# Minibinder mutants against RNA polymerase subunit RPABC3

The target is DNA-directed RNA polymerases I, II, and III subunit RPABC3, from Tritrichomonadida.

Target sequence: MSELFSDTFTVTVIDRDGQQFDNVQRIEAENPNGDSKLILDINTQIYPMRLNMVFSLVLTSQISAEAPNNNQHWHPNQLKNSIATKYEYVMYGKVYRYEEESAHHKATVYISYGGLLMSLHGEQHALSLIPGSRNVYLLMREIKS

Starting binder sequence: MKTIIITADQLDEIMESLGGAPTFAIKDGKTKYFVSGLILEVEEVEVESDDPDEEWYRVIITEV

Every structure and binding outcome below is a model's prediction, not a measurement.

## The paired strand and its surroundings

The starting binder is the first baseline. Mutant 1, Lys27→Glu/Asp50→Glu/Ile60→Thr, changes binder residues that have no persistent contact with the target. It is a comparable predicted binder, and the baseline stands. The new side chains also stay clear of the target, which probably explains the tolerance, although binder Phe34 now reaches target Asn23.

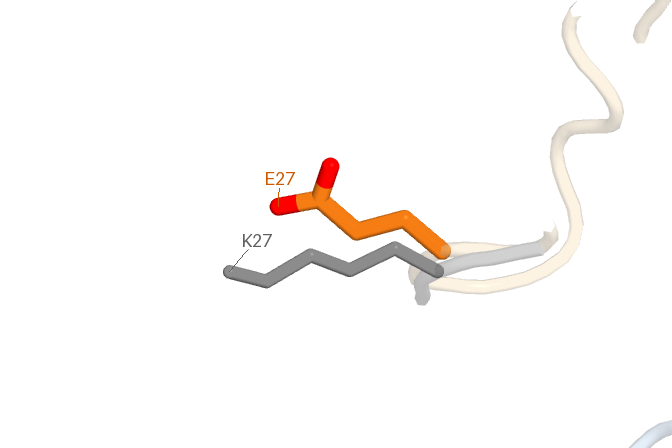
Lys27→Glu, with the old side chain in gray and the new one in orange; target residues, blue in the close-ups, are too distant to be drawn here. Only one of the repeated predictions is pictured each time, with dashes for its possible hydrogen bonds; the description keeps to bonds found in a majority of the models.

Mutant 2 is Glu16→Pro/Pro22→Ser/Val64→Phe. Glu16 grazes target Gln72, Pro22 forms a backbone hydrogen bond with target Tyr92, and Val64 rests against target Gln45. The result is a poorer predicted binder, and it is dropped. The model cannot place it reliably on the target. Proline at 16 may disturb the binder's helix, while serine at 22 may loosen the loop leading into its second strand.

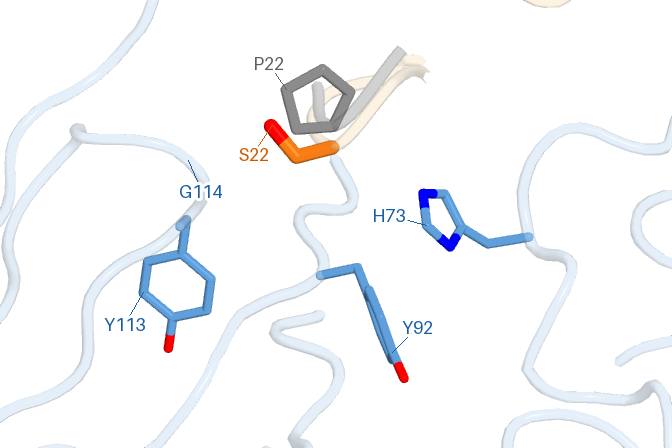
Pro22→Ser, with target His73, Tyr92, Tyr113 and Gly114.

Mutant 3 carries Phe24→Pro/Tyr33→Asp. Phe24 lies against target Trp74, Leu79 and Val90, and its backbone pairs with that of Val90. Tyr33 touches target Trp74 and Pro76 and hydrogen-bonds to the Trp74 backbone. This is a poorer predicted binder and is not kept. No dependable complex emerges. Proline lacks the amide hydrogen used in strand pairing, and aspartate brings charge to a nonpolar patch, so either could be responsible.

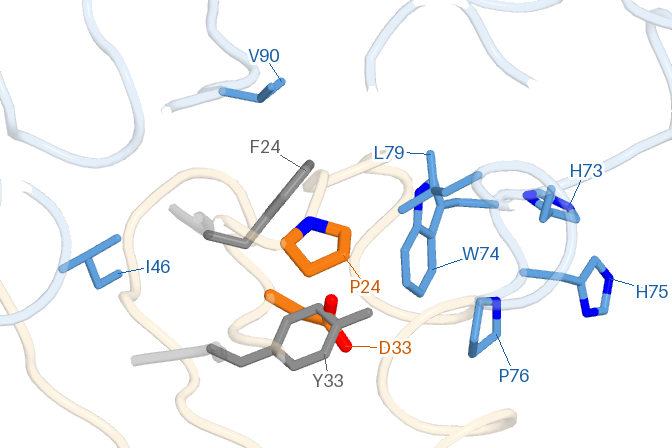
Phe24→Pro/Tyr33→Asp, with target Trp74, Pro76, Leu79 and Val90.

In mutant 4, Ala21→Gln/Ala25→Lys/Ile26→Leu, the original Ala21 has no regular partner and Ala25 meets target Ile46. Ile26 touches target Ala84 and pairs through its backbone with target Glu88. The mutant is a poorer predicted binder, leaving the baseline in place. Its position on the target is uncertain. A long, charged lysine may fit badly against Ile46, and leucine favors strands less than isoleucine does.

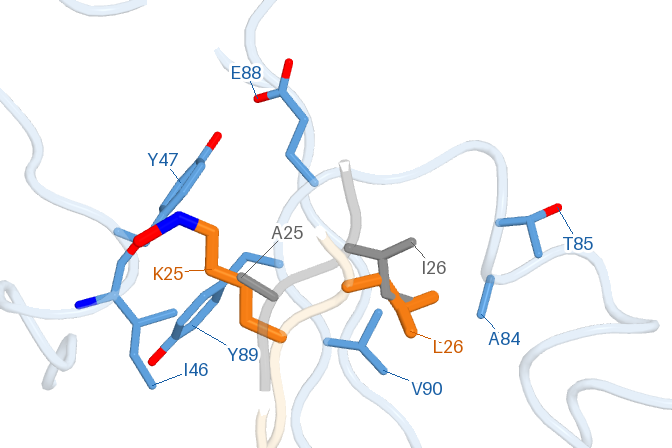
Ala25→Lys/Ile26→Leu, with target Ile46, Ala84, Glu88 and Tyr89.

Mutant 5 combines Gly20→Tyr/Phe24→Ala/Phe34→Glu. Gly20 only brushes target Trp74, Phe24 contacts target Trp74, Leu79 and Val90, and Phe34 lies against target Asn43 and Ile46. It is a better predicted binder and becomes the baseline. Ala24 retains the Trp74 contact and the pairing with Val90, Glu34 hydrogen-bonds to Asn43, and Tyr20 skims target Gln72. Binder Ala21 gains a backbone hydrogen bond to Trp74, and binder Pro22 meets target Tyr113. A smaller residue at 24 may let the binder settle closer, and glutamate may suit the polar Asn43, but the effects cannot be separated.

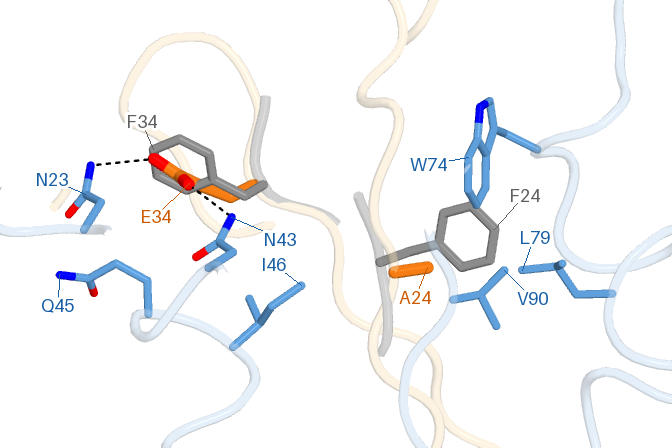
Phe24→Ala/Phe34→Glu, with target Asn43, Ile46, Trp74, Leu79 and Val90.

## The faces toward target Ile46 and Trp74

Mutant 6 is Tyr20→Phe/Ala21→Lys/Ala25→Leu/Glu55→Leu. In the baseline, Tyr20 skims target Gln72, the Ala21 backbone bonds to target Trp74, Ala25 touches target Ile46, and Glu55 hydrogen-bonds to target Asn77. A much poorer predicted binder results, and it is discarded. The model finds no convincing arrangement. Leucine cannot reproduce the hydrogen bond at 55, and the larger side chains at 21 and 25 may crowd the interface.

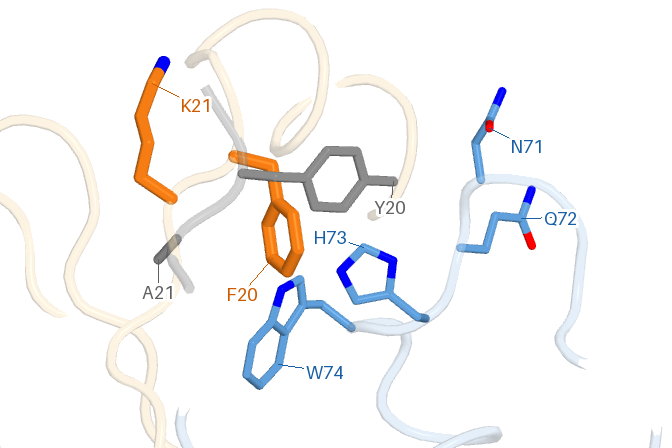
Tyr20→Phe/Ala21→Lys, laid onto the baseline's pose, with target Asn71, Gln72, His73 and Trp74.

Mutant 7, Ala8→Phe/Ala25→Tyr/Glu34→Gln, alters a faint contact between Ala8 and target His75, the contact of Ala25 with target Ile46, and the hydrogen bond from Glu34 to target Asn43. It is a far poorer predicted binder and goes no further. Its placement is unresolved. Lysine, leucine and tyrosine at 25 have each accompanied a decline, suggesting little room beside Ile46, though none is tested alone.

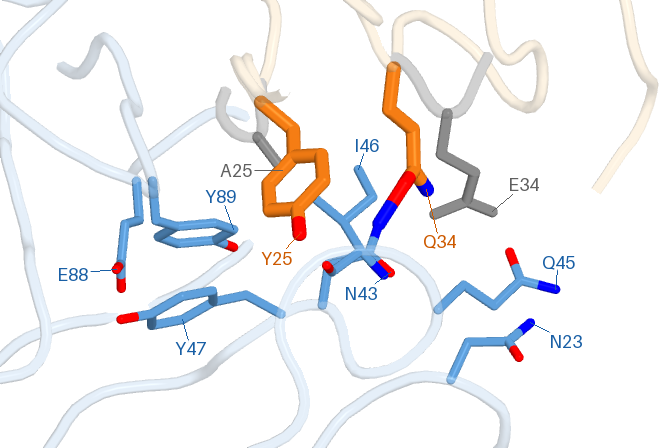
Ala25→Tyr/Glu34→Gln, with target Asn23, Asn43, Gln45 and Ile46.

Mutant 8 introduces Ala8→Met/Leu11→Phe/Ala24→Val/Glu44→Arg. Ala8 is at the margin of target His75, Leu11 leans on target Pro76, Ala24 touches target Trp74 and pairs with target Val90, and Glu44 forms a salt bridge with target Lys80. The baseline is retained, as this is a poorer predicted binder. No trustworthy pose is obtained. Arginine would be expected to repel Lys80, and added bulk at the other positions may contribute.

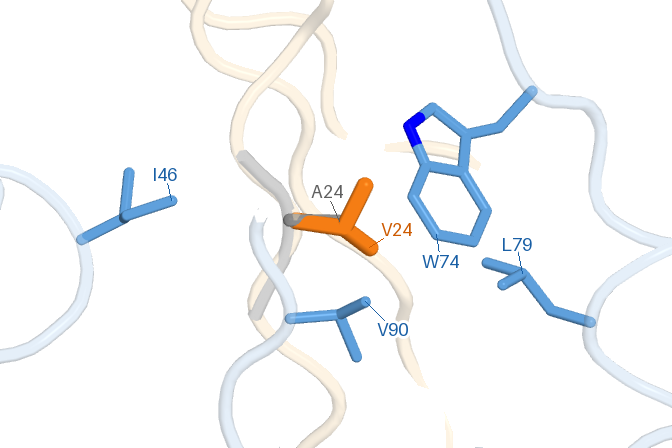
Ala24→Val, with target Ile46, Trp74, Leu79 and Val90.

Mutant 9 is Thr23→Ala/Lys32→Phe, where Thr23 sits against target Met91 and Lys32 against target Ile46. This pair gives a better predicted binder, which takes over as the baseline. Ala23 touches target Tyr89 as well as Met91, Phe32 covers Ile46, and the backbone of binder Pro22 gains a hydrogen bond to target Trp74. Alanine may allow a closer approach to the target's strand, while phenylalanine is plausibly a better partner for isoleucine than a charged lysine is.

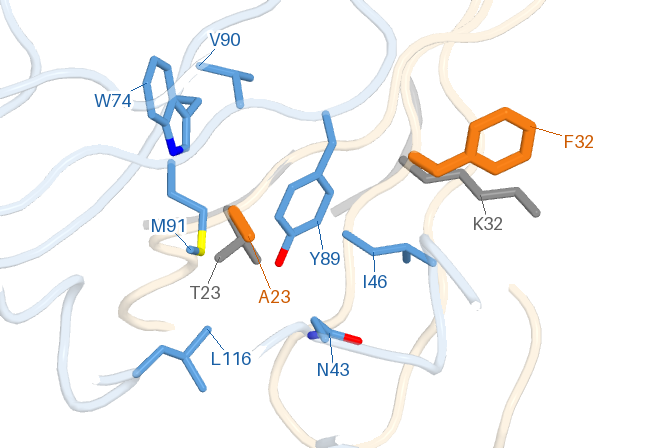
Thr23→Ala/Lys32→Phe, with target Ile46, Tyr89 and Met91.

In mutant 10, Ala8→Leu/Asp12→Ala, both helix positions face target His75, Ala8 lightly and Asp12 more fully. It is neither a better nor a poorer predicted binder, and is not adopted. Leu8 reaches target Asn77, Ala12 just brushes His75 and target Pro76, and binder Met15 meets Pro76. Binder Tyr57 loses its packing with Pro76, and binder Pro22 its bond to target Trp74. The gains and losses may cancel.

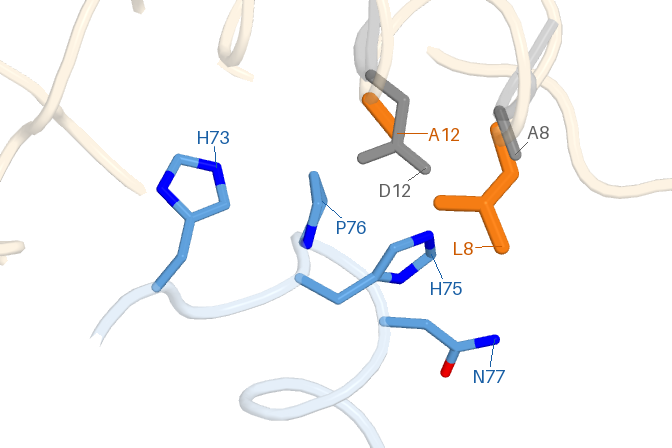
Ala8→Leu/Asp12→Ala, with target His73, His75, Pro76 and Asn77.

Mutant 11 carries Tyr20→Gly/Tyr33→Phe. In the current baseline, Tyr20 touches target Gly114 and hydrogen-bonds to the backbone of target Tyr92, while Tyr33 lies against target Trp74. The mutant is an equivalent predicted binder, so the baseline stays. Gly20 has no lasting contact, and Phe33 still meets Trp74. The Tyr20 side chain and the Tyr33 hydroxyl therefore appear dispensable in this setting.

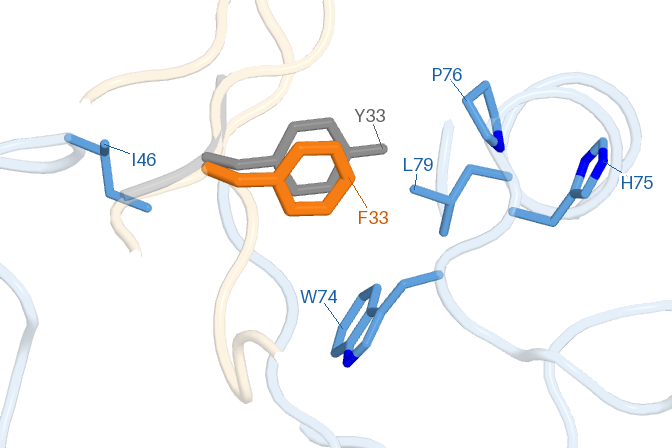
Tyr33→Phe, with target Trp74, His75, Pro76 and Leu79.

## The polar flanks and the central strand

Mutant 12 is Ala24→Val/Glu55→Tyr. Ala24 pairs with the backbone of target Val90, and Glu55 hydrogen-bonds to target Asn77 and forms a salt bridge with target Lys80. The combination is a much poorer predicted binder and is set aside. Val24 keeps the pairing and adds side-chain contact with Val90, but Tyr55 merely grazes Asn77 and Lys80. Binder Met15 gains contact with target Trp74, while binder Ala21 and Pro22 lose their backbone bonds to it. Loss of the acid is a likely cost. Valine may also shift the strand, probably through its branching near the backbone, since the larger Phe24 fits in the starting complex.

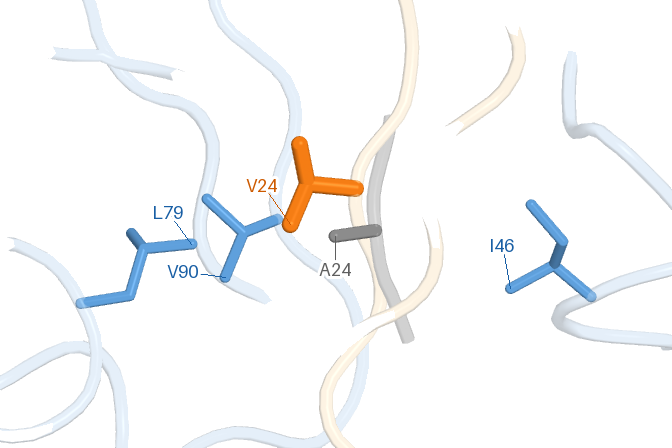
Ala24→Val, with target Ile46, Leu79 and Val90.

Mutant 13 comprises Ala23→Ile/Ala25→Glu/Glu34→Asp/Glu55→Leu. Ala23 contacts target Tyr89 and Met91, and Ala25 contacts target Ile46. Glu34 bonds to target Asn43 and touches target Gln45, while Glu55 engages target Asn77 and Lys80. It is a markedly poorer predicted binder and is rejected. The model settles on no reliable binding mode. Plausible causes include crowding at 23 and 25, the shorter reach of Asp34, and removal of the charge facing Lys80.

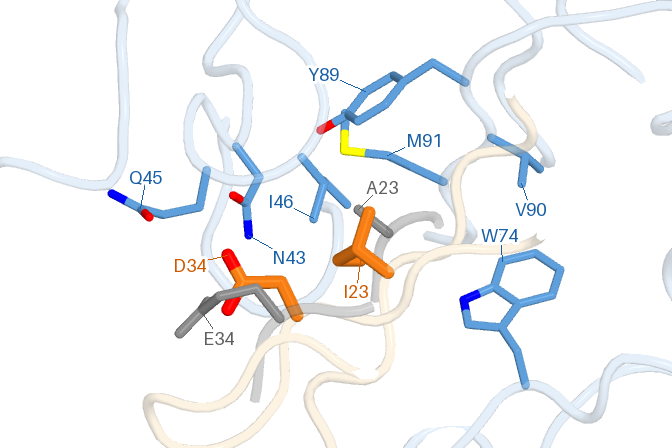
Ala23→Ile/Glu34→Asp, laid onto the baseline's pose, with target Asn43, Gln45, Tyr89 and Met91.

Mutant 14, Ala21→Leu/Glu34→Gln, replaces the alanine whose backbone bonds to target Trp74 and the glutamate that meets target Asn43 and Gln45. Being a poorer predicted binder, it does not displace the baseline. Gln34 keeps both contacts and adds a hydrogen bond to target Asn23, whereas Leu21 only skirts Asn43 and Trp74. The backbone bonds from binder positions 21 and 22 to Trp74 disappear, as does packing between binder Ile26 and target Glu88. Leucine may displace the loop, or a neutral amide at 34 may bond less well than a carboxylate.

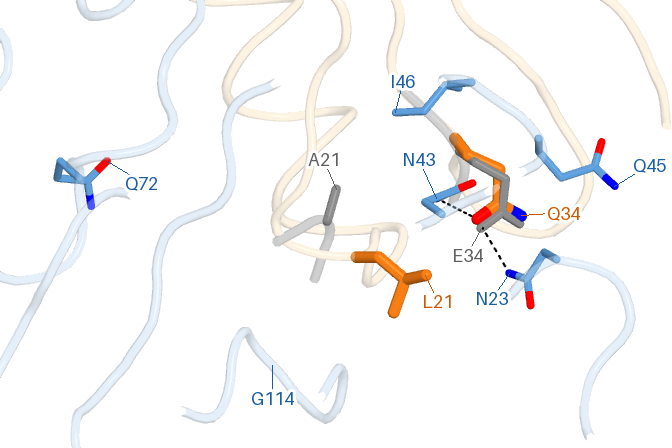
Ala21→Leu/Glu34→Gln, with target Asn23, Asn43, Gln45 and Gln72.

Mutant 15 is Gln10→Glu/Thr31→Val/Val42→Thr/Glu55→Asp. Gln10 has no consistent target partner, Thr31 brushes target Leu79, Val42 touches target Pro76, and Glu55 bonds to target Asn77 and Lys80. A better predicted binder emerges and is carried forward. Val31 now packs against Leu79, and Asp55 preserves the hydrogen bond and salt bridge while nestling against Asn77. Glu10 and Thr42 stay off the target. Binder Asp9 gains a hydrogen bond to target His75, and binder Val64 touches target Gln45. Nonpolar packing at 31 and a shorter, less flexible acid at 55 may both help.

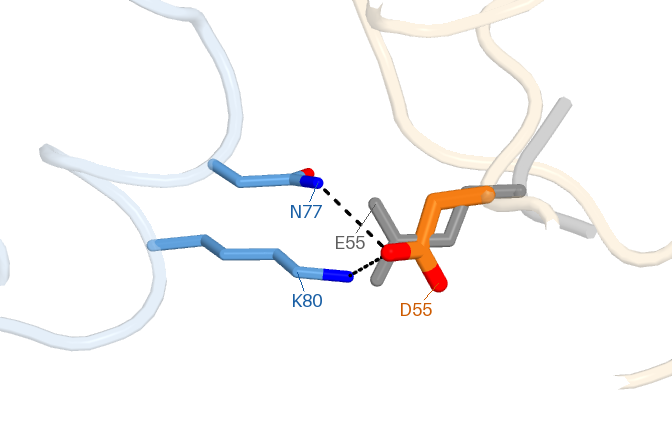
Glu55→Asp, with target Asn77 and Lys80.

## The binder's helix and adjoining segments

Mutant 16 carries Met15→Leu/Ala21→Pro. Met15 has no stable target contact in this baseline, and the Ala21 backbone bonds to target Trp74. The mutant is a better predicted binder and forms the new baseline. Neither new residue holds a contact, but binder Asp12, Tyr20 and Ala24 gain packing with target Pro76, His73 and Trp74, respectively. Binder Tyr20 leaves target Gly114, Pro22 loses its Trp74 bond, and Val64 leaves target Gln45. Proline may stiffen the loop in a useful shape, which would imply that the backbone bonds to Trp74 are not essential.

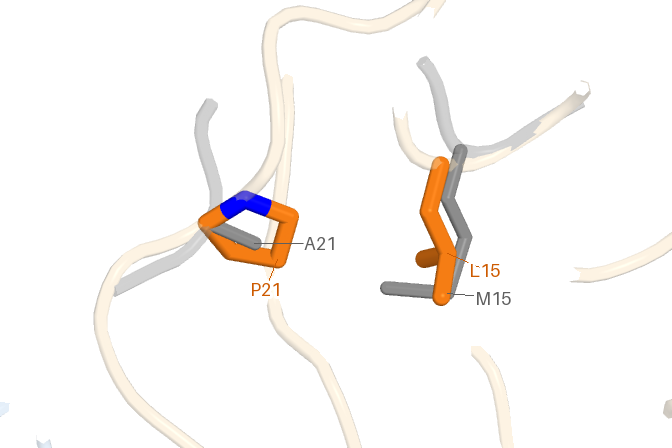
Met15→Leu/Ala21→Pro, with no target residue near enough to be drawn.

Mutant 17, Lys2→Ile/Ile14→Leu/Ser17→Ala, changes binder residues with no sustained target contact. It is a better predicted binder and is kept. The replacements also lie away from the target, so contacts do not explain the gain. Isoleucine favors strands, and leucine and alanine favor helices, so the binder's own fold may be steadier.

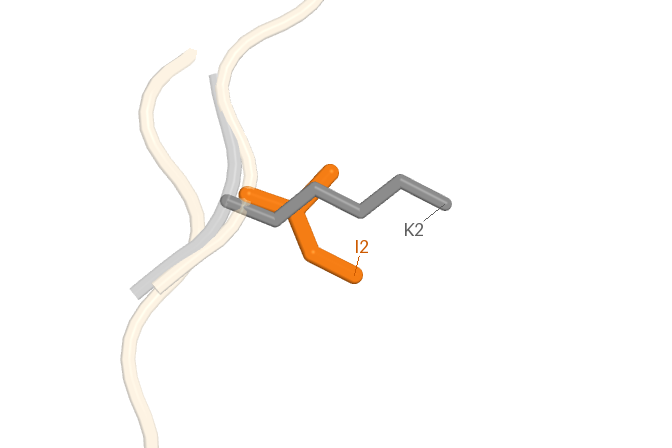
Lys2→Ile, with no target residue within drawing distance.

## The interface as a whole

Mutant 17, which also carries the mutations of mutants 5, 9, 15 and 16, is the best design overall. It is a far better predicted binder than the starting sequence, and its interface is modelled with confidence.

Final binder sequence: MITIIITADELDELLEALGYPPAAAIKDGKVFYEVSGLILETEEVEVESDDPDEDWYRVIITEV

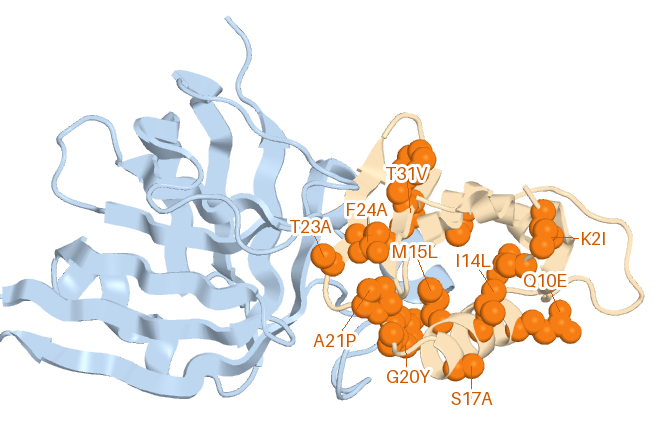
The final complex, with the target in pale blue, the binder in pale orange, and side chains that differ from the start as orange spheres.

The predictions favor a binder that extends the target's sheet, with binder positions 22, 24 and 26 pairing through their backbones with target Tyr92, Val90 and Glu88. They favor alanines at 23 to 25, facing target Tyr89, Met91, Trp74 and Ile46, and prolines at 21 and 22 leading into this strand. Around it they favor nonpolar packing: binder Phe32 against target Ile46, an aromatic ring at 33 against Trp74, Val31 against Leu79, Ile26 against Ala84, and Leu11 and Tyr57 against Pro76.

At the flanks, the preferred side chains are acidic: binder Glu34 toward target Asn23 and Asn43, Glu44 toward Lys80, and Asp55 toward Asn77 and Lys80. Residues suited to the binder's own helix and strands may also help.

The predictions argue against enlarging position 25, placing proline or valine at 24 or isoleucine at 23, and putting long side chains at 21. They also disfavor aspartate at 33, glutamine or aspartate at 34, and loss of the negative charges facing target Lys80. Because every mutant combines several mutations, these preferences are inferences from patterns and not isolated effects.